The target is the NYN ribonuclease domain of the human protein KHNYN. Its binding site spans helices and neighbouring strands and loops, with hydrophobic side chains set among charged and polar ones.

Target sequence: LRHIVIDGSNVAMVHGLQHYFSSRGIAIAVQYFWDRGHRDITVFVPQWRFSKDAKVRESHFLQKLYSLSLLSLTPSRVMDGKRISSYDDRFMVKLAEETDGIIVSNDQFRDLAEESEKWMAIIRERLLPFTFVGNLFMVPDDPLGRNGPTLDE

Starting minibinder, 67 residues: MELTEKEGEEILKKVKKDAREKGIIIQSLKQLLKFMEDPEWKKYKEPIRKYIEKSIKEYFGFLSKNR

The binder's third helix lies against target A27, W34, F61 and L68, while its first helix reaches target K64 and its second meets target R39 and D40. All structures and binding effects here are computed, not measured. Each mutant is built from and compared with the best design so far, called the reference.

## Mutant 1

The mutation is F to H at position 60, in helix 3, where phenylalanine rests against target A27, F61, K64 and L65. Taken alone, it may well weaken predicted binding. The histidine touches target Q31 instead, suggesting that a smaller, polar ring suits the hydrophobic patch poorly.

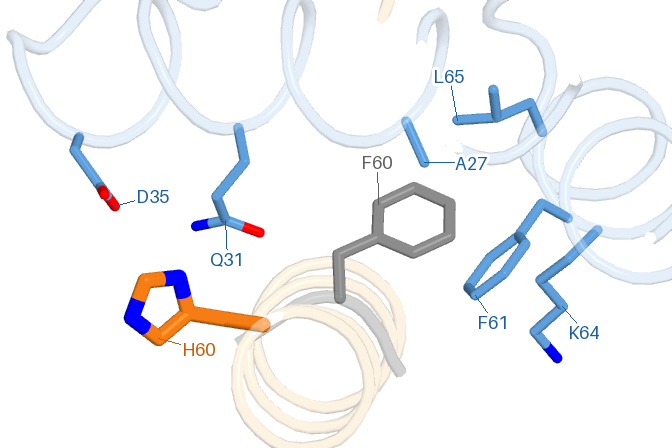
F to H at position 60, with the old side chain gray, the new one orange, and target residues including A27, Q31, F61 and L65 blue. Dashes in these pictures mark polar contacts in a single prediction; the text goes by what most predictions agree on, which may be fewer bonds.

## Mutant 2

K to R at position 16 accompanies L to R at position 29. The lysine hydrogen-bonds to the backbone of target Y66, and the leucine touches target R39. Predicted engagement improves, and this mutant becomes the reference. Binder R16 adds a hydrogen bond to target S69, while R29 adds packing against target W34 and a backbone bond to S69. Arginine's reach and bonding capacity may help, but neither mutation can be credited separately.

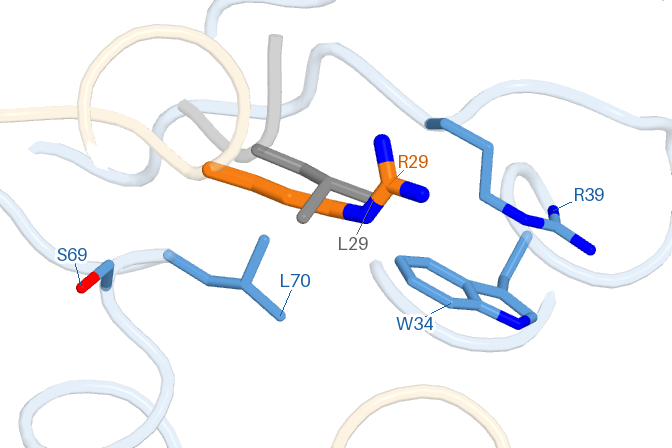
L to R at position 29, beside target W34, R39, S69 and L70.

## Mutant 3

I to V at position 56 shortens a helix 3 side chain that touches target W34, L68 and L70. The mutation appears slightly beneficial to predicted binding and is carried forward. Valine keeps only the W34 contact, while binder I52 now reaches target L68. The smaller residue may let the helix settle differently.

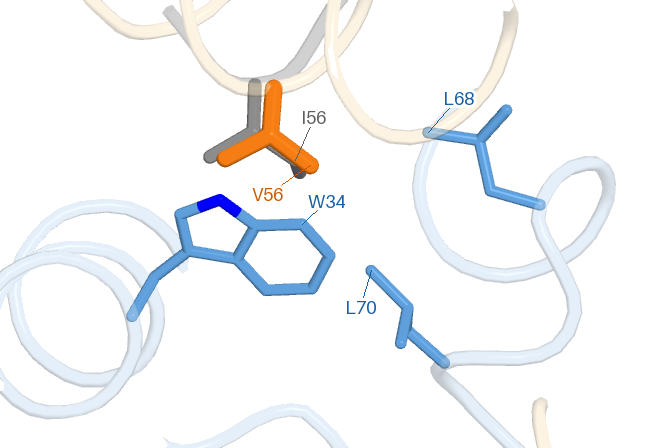
I to V at position 56, beside target W34, L68 and L70.

## Mutant 4

This mutant combines Q to L at position 27, V to I at 56, Y to H at 59 and R to N at 67. On the target, the glutamine contacts T42 and S72, the valine W34, and the tyrosine H60, F61 and K64; the arginine has no steady partner. The set is predicted to underperform the reference by a wide margin. The binder cannot be placed reliably, so no contacts explain the loss.

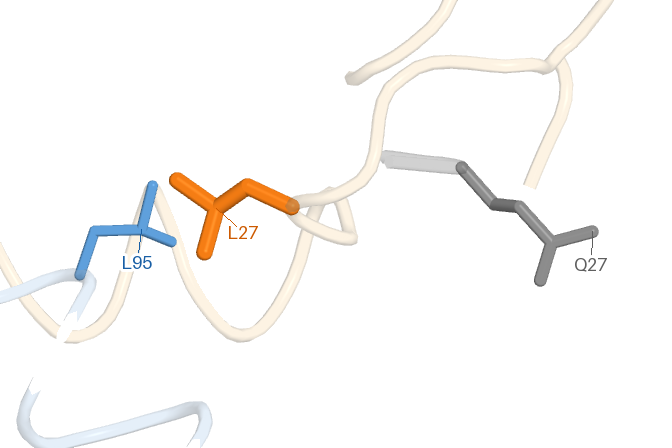
Q to L at position 27 near target L95, with the old binder overlaid on the new pose.

## Mutant 5

Q to L at position 27 now comes alone. This loop glutamine touches target S72 and bonds through its backbone to target T42. The modelled complex is likely looser than the reference. Leucine keeps the backbone bond and meets target F44, but binder R29 and L32 lose target S69, and binder I52 loses target L68. These losses may outweigh the new hydrophobic contact.

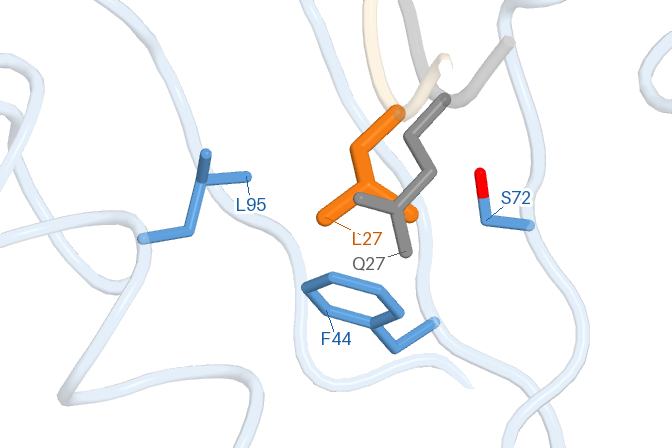
Q to L at position 27, beside target F44, S72 and L95.

## Mutant 6

S to W at position 55 enlarges a helix 3 residue lying against target L68. By prediction, this mutant may well bind less tightly than the reference. Tryptophan reaches target K64 as well as L68, but binder L12 and R16 lose contacts with target L68 and S67. The bulky ring probably crowds helix 1.

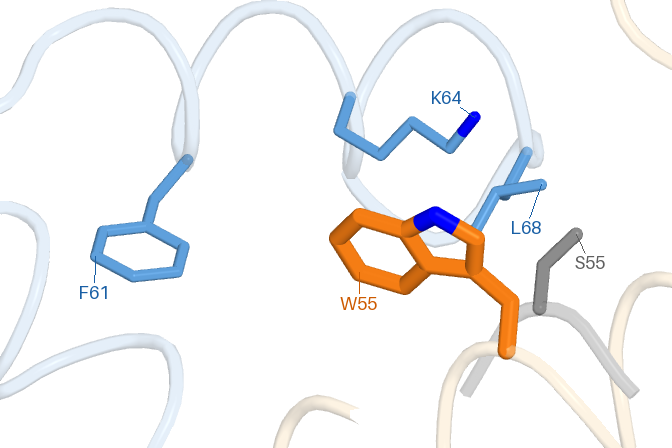
S to W at position 55, beside target F61, K64 and L68.

## Mutant 7

V to I at position 56 joins Y to D at position 59. The valine touches target W34, and the tyrosine target H60, F61 and K64. Computed engagement is reduced. Isoleucine regains target L68 and L70, but aspartate only grazes F61 and K64. Losing the aromatic ring is a plausible cost, though the two effects are not separated.

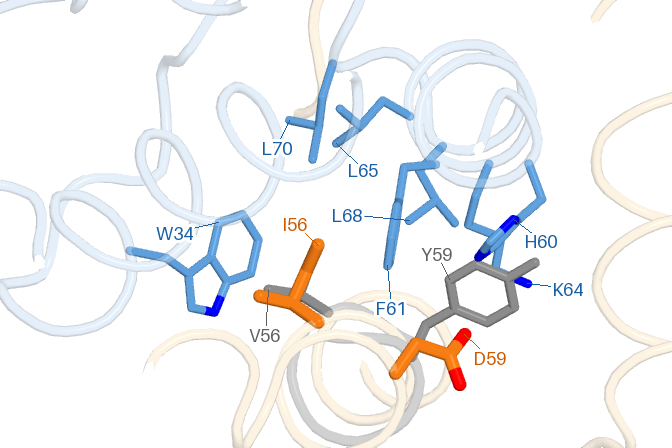
V to I at position 56 and Y to D at 59, near target W34, F61, K64 and L68.

## Mutant 8

Q to L at position 27 is paired with R to N at position 67. The glutamine contacts target T42 and S72, while the terminal arginine has no lasting contact. The pair appears inconsequential for predicted binding, and the reference stays. Leucine again meets target F44. Comparison with mutant 5 suggests that asparagine offsets the leucine's cost, although it makes no steady contact to explain this.

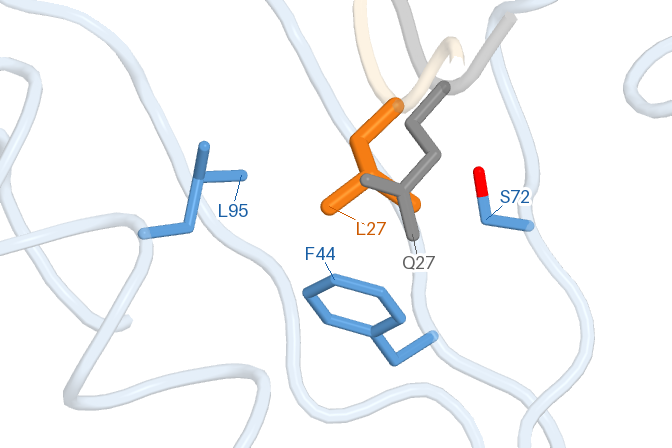
Q to L at position 27, near target F44, S72 and L95.

## Mutant 9

The mutations are Q to L at position 27, D to R at 38, Y to H at 59 and R to N at 67. The glutamine contacts target T42 and S72, and the tyrosine target H60, F61 and K64; the other two lack steady partners. The set is predicted to outperform the reference and replaces it.

Leucine meets target F44, this time without the binder losing its S69 contacts, and histidine keeps only target K64. Comparison with mutant 8 points to position 38, position 59 or both. Binder R38 makes no steady target contact, so any contribution is presumably indirect.

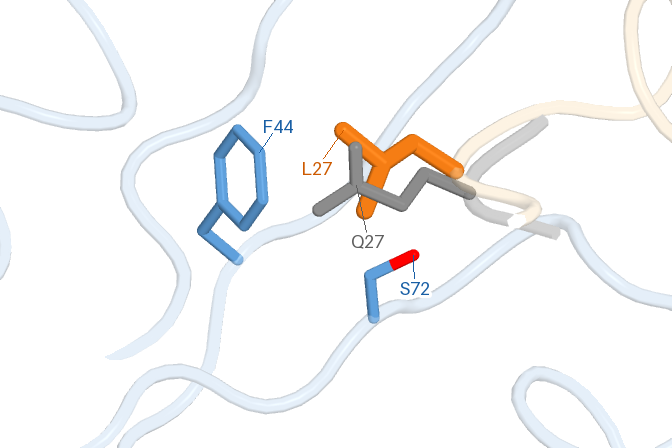
Q to L at position 27, beside target F44 and S72.

## Mutant 10

V to T at position 56 swaps a methyl group for a hydroxyl next to target W34. The modelled complex is likely far looser than the reference. Threonine still touches W34, but binder E53, F62 and S64 lose contacts with target R39, F61 and Q31, respectively. Since the size hardly changes, the probable cost is burying a polar group.

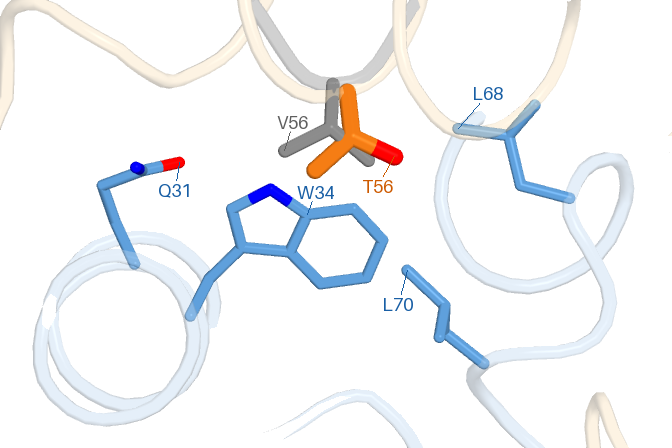
V to T at position 56, beside target Q31, W34, L68 and L70.

## Mutant 11

L to Q at position 27 comes with R to Y at 29, V to I at 56 and H to Y at 59. On the target, the leucine contacts T42 and F44, the arginine R39 and D40, the valine W34, and the histidine K64. Together, the mutations may well weaken predicted binding. Binder Y29 gains target W34 and I56 gains target L70, but the F44 contact and the salt bridge to D40 disappear. Either loss could contribute.

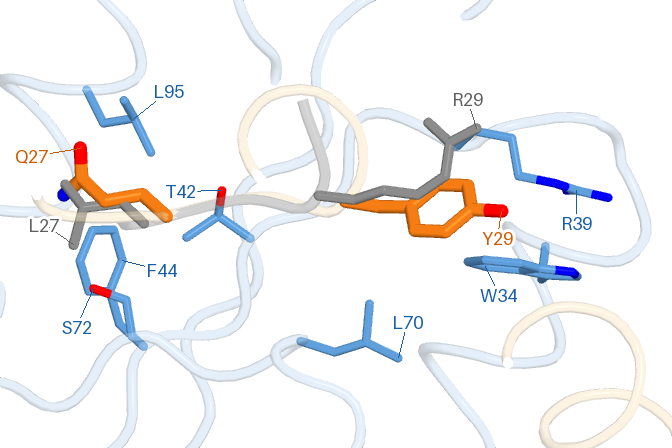
L to Q at position 27 and R to Y at 29, near target W34, R39, T42 and F44.

## Mutant 12

H to D at position 59 replaces a ring resting against target K64. Predicted engagement falls below that of the reference. Aspartate forms a salt bridge with K64, while binder F62 loses target F61. An exposed ion pair may not repay the lost packing and the cost of stripping water from both charges.

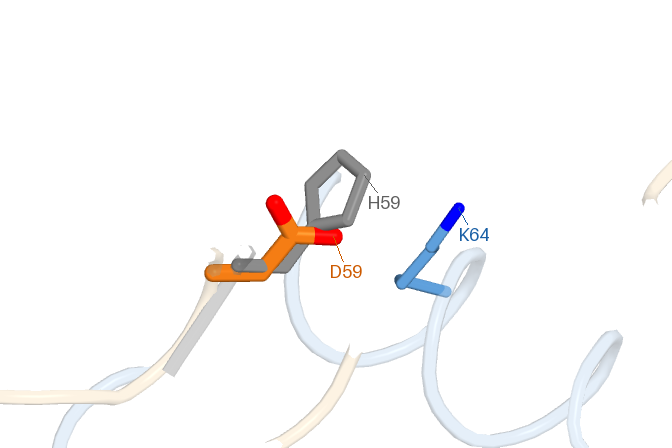
H to D at position 59, beside target K64.

## Mutant 13

E to D at position 53 accompanies G to F at position 61, both in helix 3. The glutamate touches target W34 and forms a salt bridge with target R39; the glycine just brushes target Q31. The pair appears detrimental to predicted binding. Phenylalanine gains contacts with target Q31 and D35, but aspartate keeps only W34. It may be too short to reach R39, though the added ring could also matter.

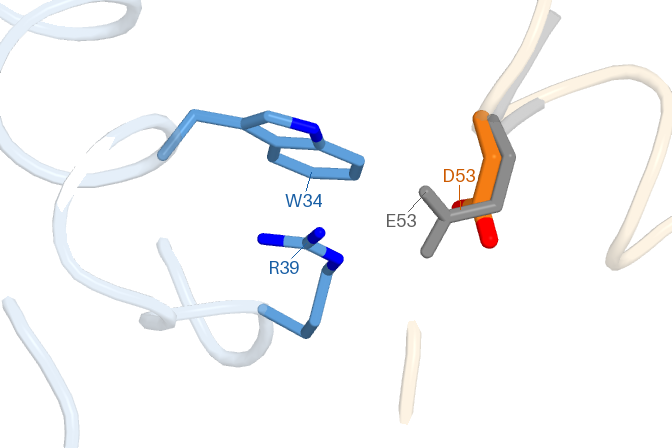
E to D at position 53, beside target W34 and R39.

## Mutant 14

F to V at position 60 joins N to E at position 67. The phenylalanine sits among target A27, F61, K64 and L65, while the asparagine has no stable partner. In the predictions, the pair falls far short of the reference. Glutamate gains target R24 and N135, but valine retains only A27. An underfilled hydrophobic patch is the likely cause, consistent with mutant 1.

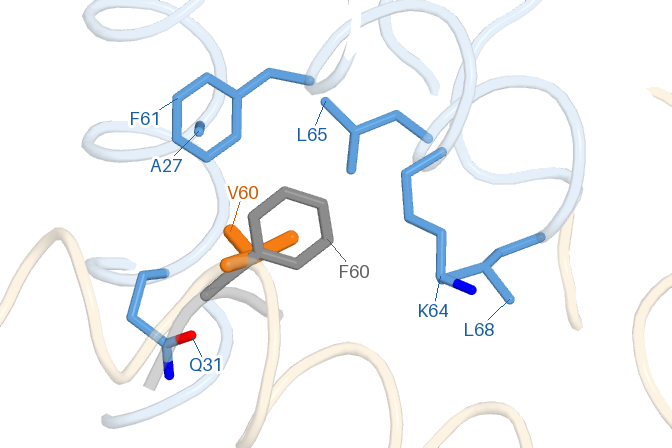
F to V at position 60, beside target A27, F61, K64 and L65.

## Mutant 15

This mutant carries L to Q at position 32, H to E at 59, F to W at 60 and L to V at 63. Binder L32 touches target S69, H59 touches target K64, and F60 and L63 share the patch around target A27 and F61. The modelled complex is likely much looser. Glutamine hydrogen-bonds to S69 and glutamate pairs with K64. Tryptophan trades target K64 for V30, and valine loses A27 and F61. A poorer hydrophobic fit is plausible, but no single cause is isolated.

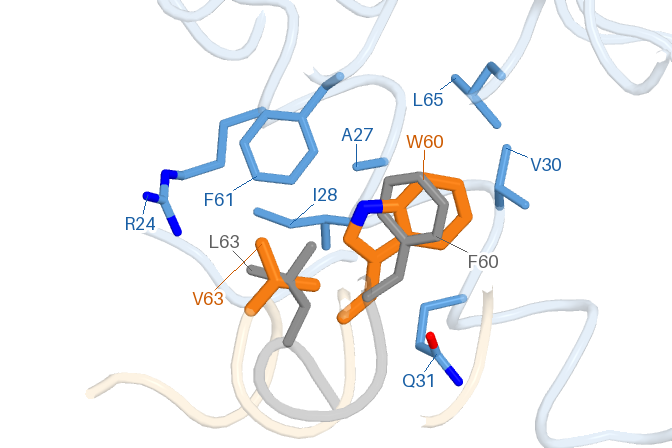
F to W at position 60 and L to V at 63, near target A27, I28, V30 and F61.

## Mutant 16

L to F at position 32 comes with V to I at 56, H to D at 59 and N to R at 67. The first three originally touch target S69, W34 and K64, respectively, and the asparagine has no steady contact. By prediction, this mutant may well bind far less tightly. Isoleucine adds target L68 and L70, and salt bridges form with target K64 and D35, but binder S64 loses its hydrogen bonds to target Q31 and D35. The aspartate, unfavorable alone, probably explains part of the drop.

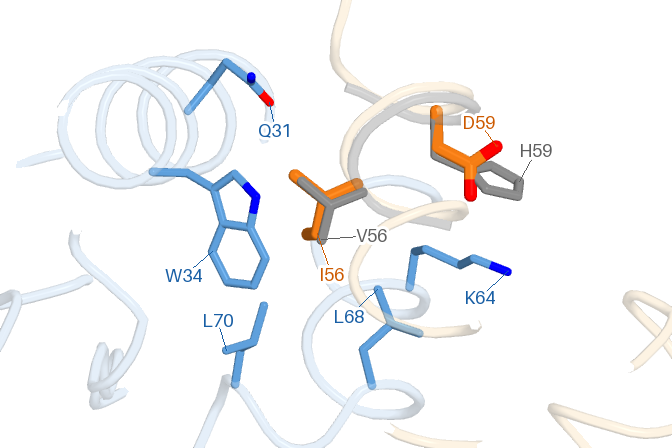
V to I at position 56 and H to D at 59, near target W34, K64, L68 and L70.

## Mutant 17

E to Y at position 53 is paired with K to V at position 65. The glutamate contacts target W34 and R39, and the lysine, in the binder's tail, touches target L136. Computed engagement is reduced. Tyrosine keeps both neighbours but cannot form the salt bridge, and valine lets go of L136. Lost charge pairing, lost reach or both may be responsible.

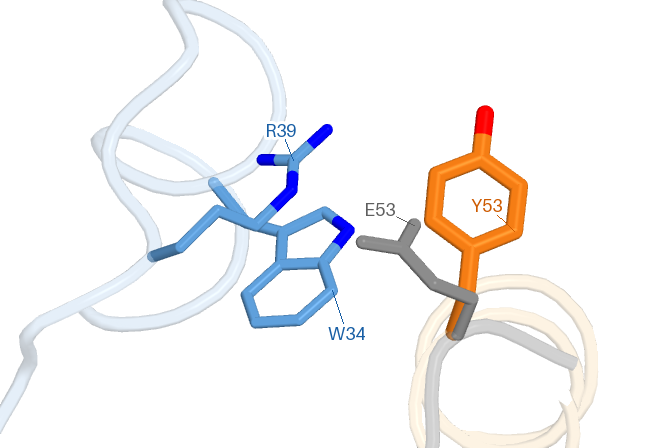
E to Y at position 53, beside target W34 and R39.

## Mutant 18

The mutations are E to L at position 9, L to T at 12, K to H at 30 and K to Y at 65. The glutamate forms a salt bridge with target K64, and the others touch target L68, D40 and L136, respectively. The set appears harmful to predicted binding. Each new side chain only skims the target, and binder L27 loses its backbone bond to target T42. The cost is probably spread around the interface's rim.

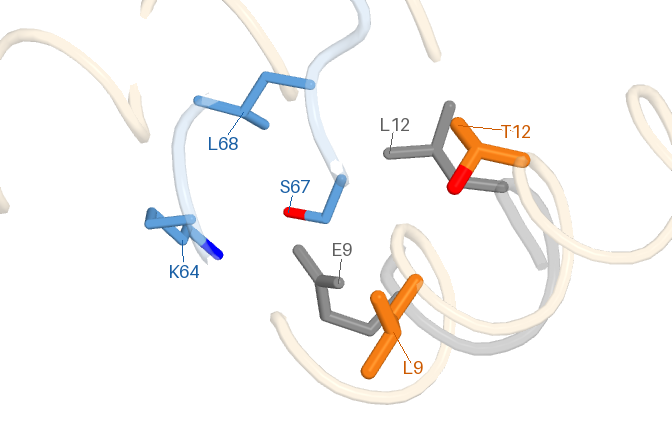
E to L at position 9 and L to T at 12, near target K64, S67 and L68.

## What the target favors

Mutant 9 is the best design overall. It is predicted to bind far better than the start, with moderate confidence in its modelled interface. It carries K to R at position 16, Q to L at 27, L to R at 29, D to R at 38, I to V at 56, Y to H at 59 and R to N at 67.

Final sequence: MELTEKEGEEILKKVRKDAREKGIIILSRKQLLKFMERPEWKKYKEPIRKYIEKSVKEHFGFLSKNN

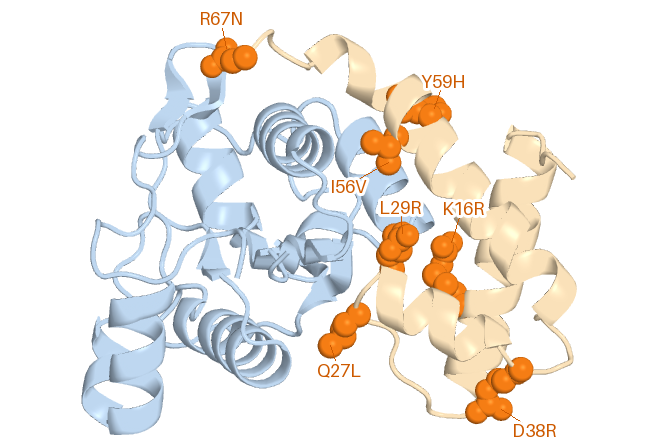
The final complex, with the target pale blue, the binder pale orange, and side chains that differ from the start as orange spheres.

The predictions favor a closely fitted hydrophobic face on helix 3: binder F60 and L63 against target A27 and F61, and a small nonpolar V56 against target W34. Around it, they favor a long acidic residue at binder position 53 for target R39, a small residue at 55, and a ring at 59 against target K64. Binder E9, L12, R16 and R29 support the rim, although their evidence comes from combined mutations, and the value of L27 depends on its context.

The predictions disfavor polar residues at binder positions 56 and 60, bulk at 55, an acid at 59 and, less certainly, any resizing of F60. In these mutants, a new salt bridge does not make up for disturbed packing along helix 3.